How does a small helical protein hold on to a surface where greasy side chains lie beside charged ones and open backbone? It must cover the nonpolar parts without stranding polar groups that would otherwise be content in water. That was the problem posed by a site on the phage ABA sandwich domain-containing protein from Paenibacillus.

Target sequence: MRDVDMDRLVVVDVLQREEDMVAGEDFIGLKEPSGEIRVFKPSQSMDDAMEVAKYVHLFEDGYILHYIKGAFTQKWIWQISRVTEDGIQGFTSGDTPALAICMACLLKSGLKK

The starting design was an 85-residue minibinder: MELQDFLLEKIKSGEITIHELRDVLEDMVEALFAGREIDEEEIRRIIEENGIRNPEAMRRAIRRILEIMRRNGISAQEVREHFLD

All structures and binding effects described here were inferred by computation, and none was observed in an experiment.

In the starting model, the binder's Met1 lay against a target strand, while its first helix met the target's Phe91, Met103 and Leu107. The binder's second helix ran toward the target's tail, from Gly110 to Lys113, and its fifth helix reached the target's Arg82, Phe91, Leu107 and Leu111. Each mutant was made from the best design so far, called the parent, and compared with it.

Predicted affinity for E26Y: a decline from the parent. Glu26, in the binder's second helix, had formed a salt bridge with the target's Lys113. Tyrosine is bulkier and uncharged, so losing that pairing was a plausible cause. The mutant could not be placed reliably on the target, however, which left the tyrosine's own contacts unknown.

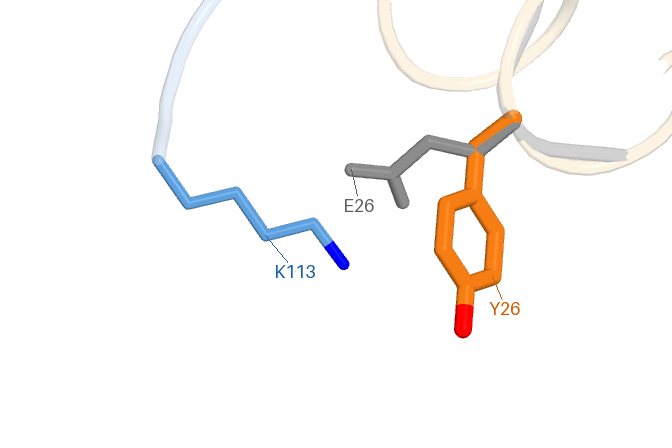
E26Y laid onto the parent's pose near Lys113, with the old side chain gray, the new one orange and target residues blue. The close-ups each come from a single predicted structure, whose polar contacts are dashed; the text follows the consensus of the predictions, so the two can differ.

H82L was expected to raise affinity for the target substantially. His82, in the binder's fifth helix, had hydrogen-bonded to the target's Arg82. Leucine gave up that bond and nestled against both Arg82 and the target's Phe91. Arginine has a hydrocarbon stalk beneath its charged tip, and covering it together with an aromatic ring was probably worth more than one polar contact. This mutant became the parent.

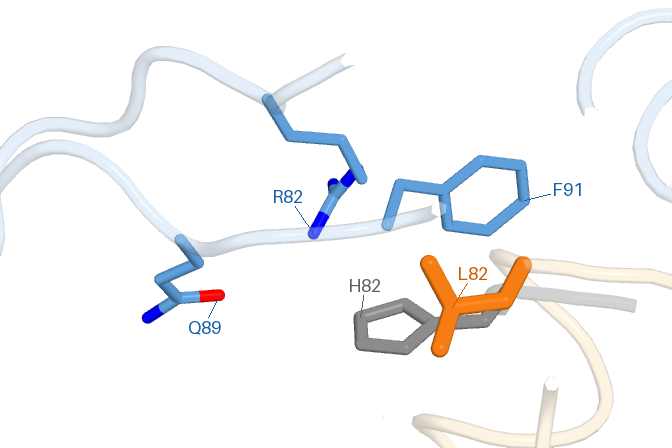
H82L with the target's Arg82, Gln89 and Phe91.

Seemingly, the M1N mutant's modelled affinity was far lower than the parent's. The binder's N-terminal methionine had rested along the target's Gly90, Phe91 and Thr92. Asparagine is shorter and polar, and presumably could not cover that strand as a flexible, greasy chain did. No dependable binding arrangement emerged, and Met1 stayed.

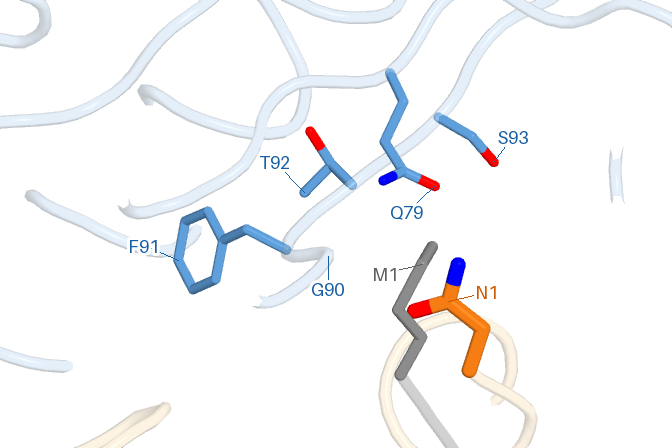
M1N beside the target's Gln79 and the stretch from Gly90 to Ser93.

Predicted affinity for Q4I+L25A: a steep decline. In the binder's first helix, Gln4 had leaned on the target's Phe91 and Leu107, while Leu25 in the second only grazed the target's Leu111. Branched isoleucine might have fitted poorly, or alanine might have removed support within the binder. With both replacements made together and the mutant's placement uncertain, neither could be singled out.

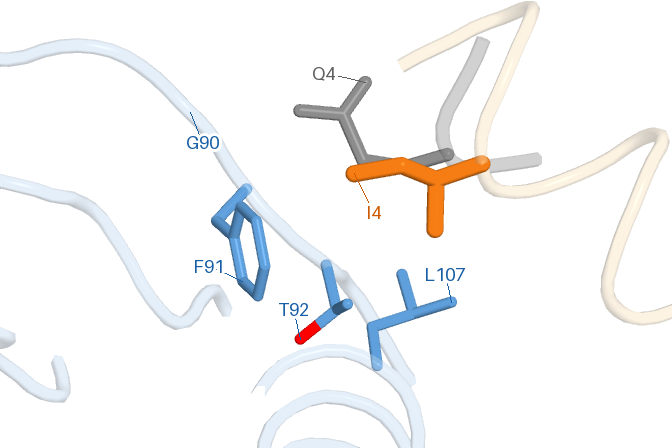
Q4I laid onto the parent's pose near the target's Gly90, Phe91, Thr92 and Leu107.

Q4S was expected to leave affinity essentially intact. Serine gave up glutamine's contact with the side of the target's Phe91 and Leu107, but made a hydrogen bond to the backbone of Phe91. The two ways of engaging the target appeared to be of similar value, so position 4 did not require a long side chain. The parent kept Gln4.

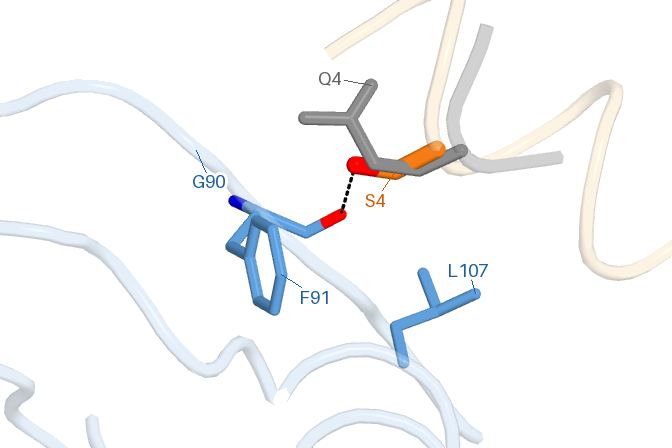
Q4S with the target's Gly90, Phe91 and Leu107.

The R22K+F83V mutant appeared, by prediction, to bind much more weakly. The binder's Arg22 had stretched along the target's Leu111, Lys112 and Lys113, and its Phe83 had sat against the target's Phe91, Leu107 and Leu111. Lysine preserves arginine's charge but not its flat head, and valine fills much less space than phenylalanine. A gap in the nonpolar cluster was a reasonable suspicion, but the mutant had no trustworthy pose, and either replacement could have been responsible.

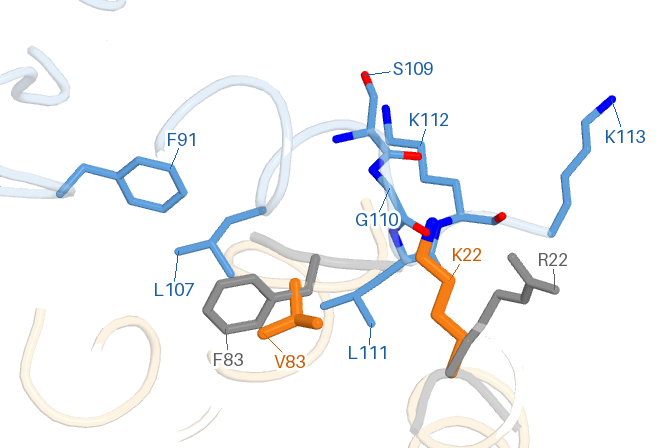
R22K+F83V laid onto the parent's pose near the target's Phe91, Leu107 and Ser109 through Lys113.

Predicted affinity for K12M: an improvement over the parent. Lys12, in the binder's first helix, had touched the target's own Met1. Methionine kept that contact and also reached the target's Met6. It offers about the reach of lysine without the charge, which likely suited these nonpolar neighbors. The gain came even though a backbone hydrogen bond from the binder's Asp85 to the target's Lys112 disappeared. Met12 was carried forward alongside Leu82.

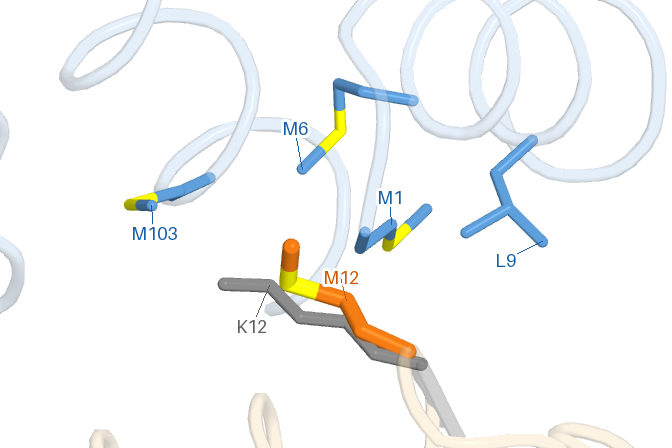
K12M with the target's Met1, Met6, Leu9 and Met103.

M1N, made in this new parent, was expected to lower affinity sharply. Here the binder's Met1 had spanned the target's Gln79 and the strand from Gly90 to Ser93, whereas asparagine merely brushed Gly90 and Phe91. The shrunken footprint supported the earlier inference that this position needed length and nonpolar surface.

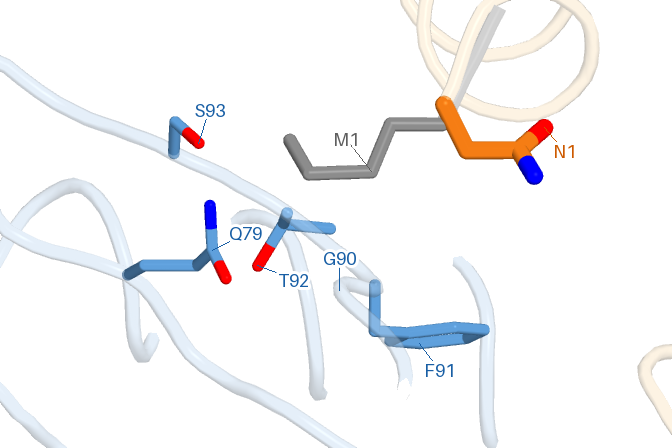
M1N with the target's Gln79, Gly90, Phe91, Thr92 and Ser93.

Seemingly, the computed affinity of the D85Y mutant was far below the parent's. Asp85, the binder's C-terminal residue, had made only glancing contact with the target's Lys112. With tyrosine there, the backbone hydrogen bond to Lys112 returned, but the binder's Arg22 lost its own bond to that residue's backbone. Removing a negative charge near the target's lysines may also have mattered, though the contacts did not readily explain so large a drop.

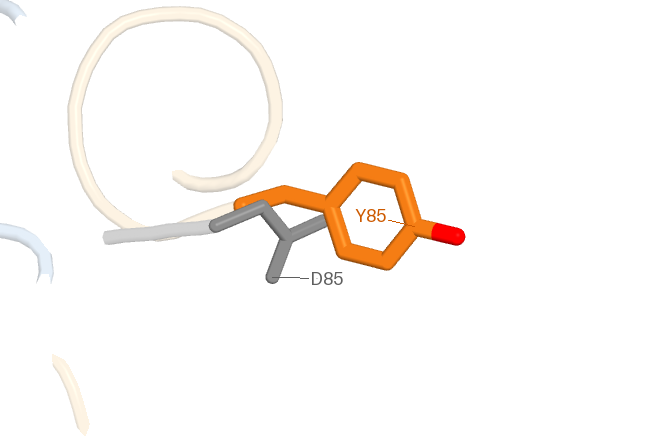
D85Y, with no target residue close enough to be drawn.

Predicted affinity for L21R+L84F: a large decline. The binder's Leu21 had rested on the target's Leu111, and its Leu84 had skimmed Leu111 and Lys112. Arginine brought a charge to a nonpolar contact, while phenylalanine added bulk at the edge of the interface. Either could have been disruptive, and the mutant did not settle into a credible complex that might have distinguished them.

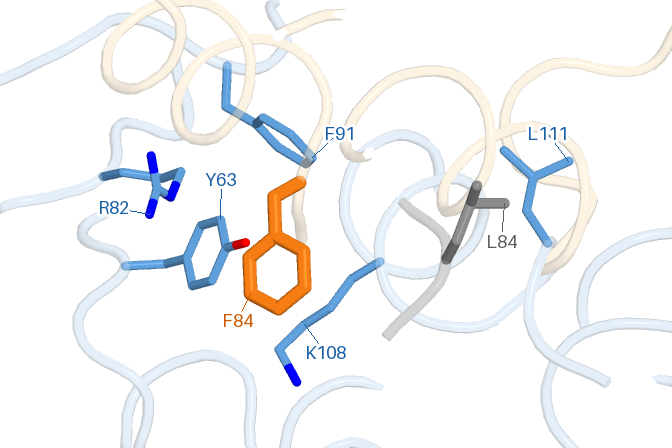
L84F laid onto the parent's pose near the target's Tyr63, Arg82, Phe91, Lys108 and Leu111.

M12E was expected to reduce affinity greatly. The binder's Met12 had lain against the target's Met1 and Met6, and with glutamate the binding geometry became uncertain. A carboxylate is costly to strip of water, and methionines offer it little in return. Lysine had probably been more tolerable because its longer hydrocarbon chain could make contact while holding the charge away.

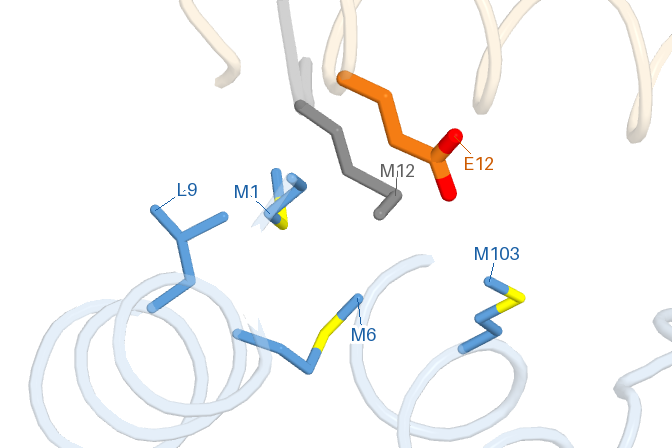
M12E with the target's Met1, Met6, Leu9 and Met103.

Compared with the parent, the R22E mutant seemed to have much lower affinity in the model. Glutamate still touched the target's Leu111 and Lys113, but lost both the packing and the backbone hydrogen bond that arginine had made with Lys112. An acid might look attractive beside lysines, yet a carboxylate cannot donate a hydrogen bond to a backbone carbonyl. That may have counted for more than complementary charge.

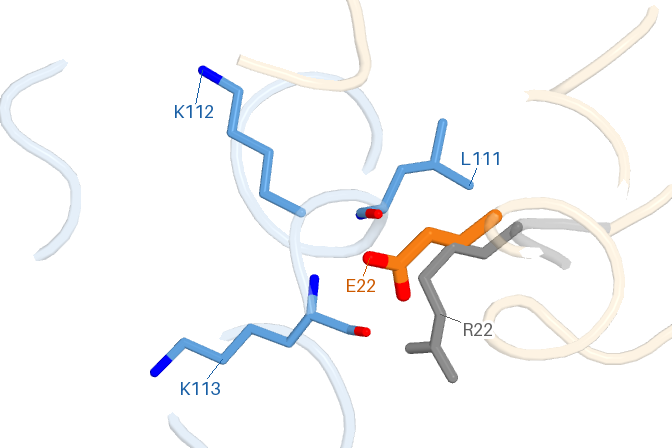
R22E with the target's Leu111, Lys112 and Lys113.

Predicted affinity for L21W+R22S: an improvement. Tryptophan made less contact with the target's Leu111 than leucine had. Serine surrendered arginine's reach along the tail, but sat against Leu111 and hydrogen-bonded to its backbone. Elsewhere, the binder's Leu7 met the target's Leu107, its Met12 met the target's Met103, and its Asp23 formed a salt bridge with the target's Lys113. These scattered gains suggested that the binder had reseated somewhat. Neither replacement could claim the credit alone, and both entered the new parent.

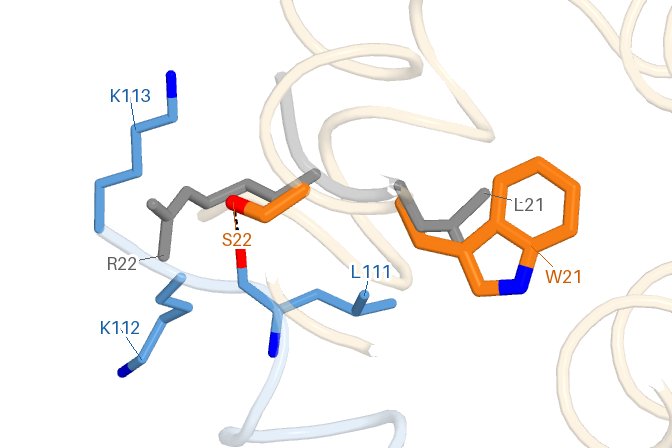
L21W+R22S with the target's Leu111, Lys112 and Lys113.

M12E, introduced into this parent, was expected to weaken binding severely. The binder's Met12 now lay between the target's Met1 and Met103, and glutamate again left the complex without a well-defined arrangement. One neighbor had changed, but the surroundings were still nonpolar, so the cost of burying a charge remained the likely explanation.

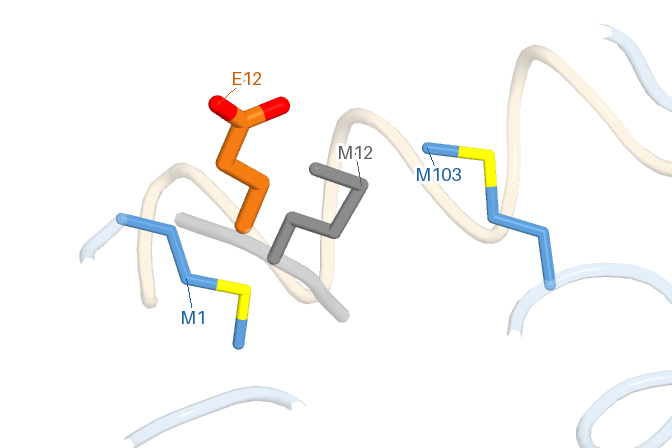
M12E laid onto the parent's pose near the target's Met1 and Met103.

Seemingly, the L84Y mutant's predicted affinity was lower than the parent's. Like leucine, tyrosine in the binder's fifth helix only skirted the target's Leu111 and Lys112, so the ring added no evident contact. The binder's Glu26 gained a salt bridge with the target's Lys113, while its Leu7 lost touch with the target's Leu107. An exposed ion pair may have been poor compensation for nonpolar packing.

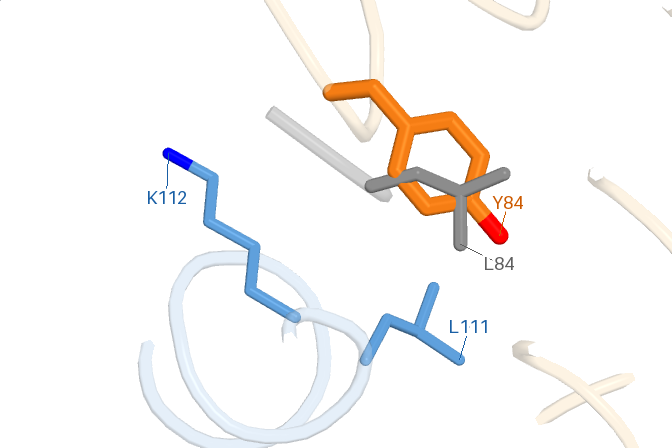
L84Y with the target's Leu111 and Lys112.

Predicted affinity for H19K: no real departure from the parent. His19, in the binder's second helix, had hydrogen-bonded to the target's Asp13. Lysine found no lasting partner, despite its opposite charge, and the binder's Ile18 slipped off the target's Gly110. Those contacts apparently contributed little, and the parent retained His19.

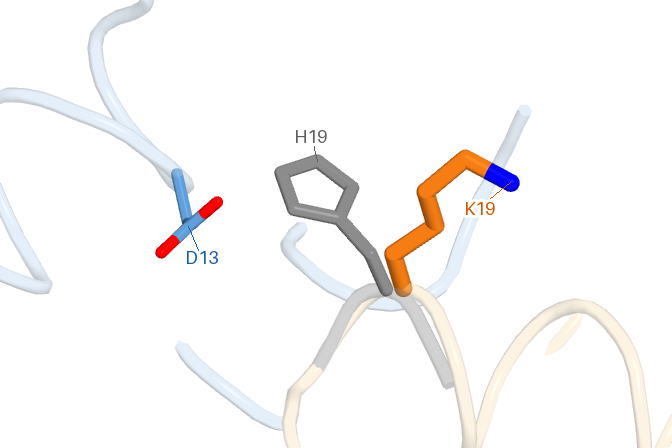
H19K with the target's Asp13.

L8Q+S22V was expected to lower affinity markedly. Leu8, in the binder's first helix, had covered the target's Met103 and Leu107, and glutamine put a polar amide in its place. Valine removed the hydroxyl of the binder's Ser22, which had hydrogen-bonded to the backbone of the target's Leu111. Both were plausible losses, but the mutant's position on the target was unresolved and their effects could not be separated.

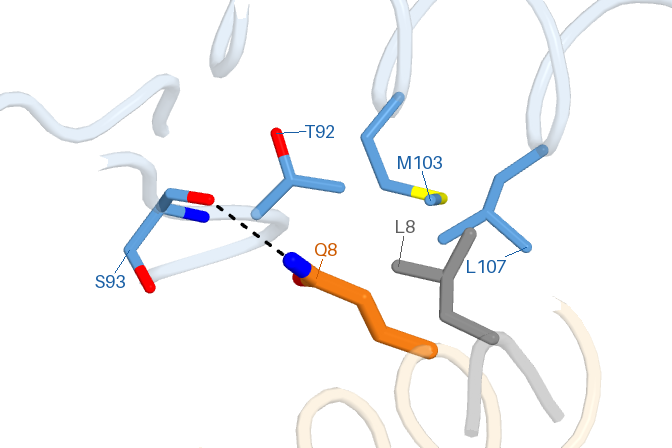
L8Q with the target's Thr92, Ser93, Met103 and Leu107.

The best design overall carried K12M+L21W+R22S+H82L. It was predicted to bind far better than the starting design, and its interface was modelled with confidence.

Final sequence: MELQDFLLEKIMSGEITIHEWSDVLEDMVEALFAGREIDEEEIRRIIEENGIRNPEAMRRAIRRILEIMRRNGISAQEVRELFLD

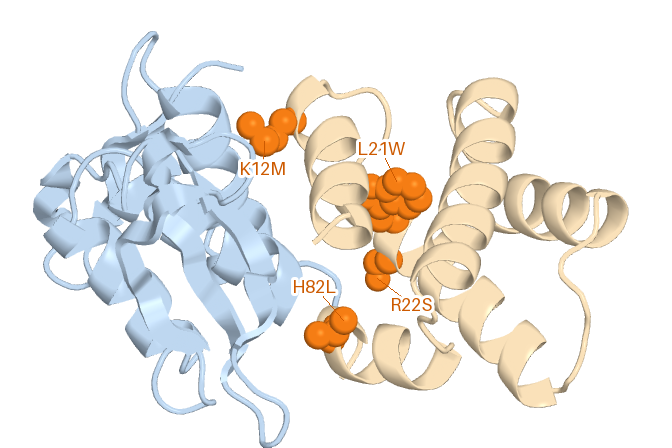
The final complex, with the target pale blue, the binder pale orange and side chains that differ from the start as orange spheres.

Taken together, the predictions favored broad nonpolar coverage of this target. The clearest evidence came from single replacements in the binder: methionine at position 1 along the target's Gly90 to Ser93 strand, methionine at 12 among the target's methionines, and leucine at 82 against its Arg82 and Phe91. The binder's Leu7, Leu8, Ile18 and Phe83 completed the cover over the target's Phe91, Met103, Leu106, Leu107 and Leu111, although none was tested alone.

At the target's tail, the predictions favored a side chain at binder position 22 that hydrogen-bonded to the backbone, as arginine did, or serine in the company of Trp21. An acidic binder residue at 23 or 26 could pair with the target's Lys113. There was more latitude at binder position 4, which accepted glutamine or serine, and at 19, which accepted histidine or lysine.

The predictions argued against asparagine at binder position 1, glutamate at 12 or 22, and tyrosine at 26, 84 or 85. They favored fitting greasy side chains to the target's existing nonpolar surface over adding aromatic bulk at those peripheral positions.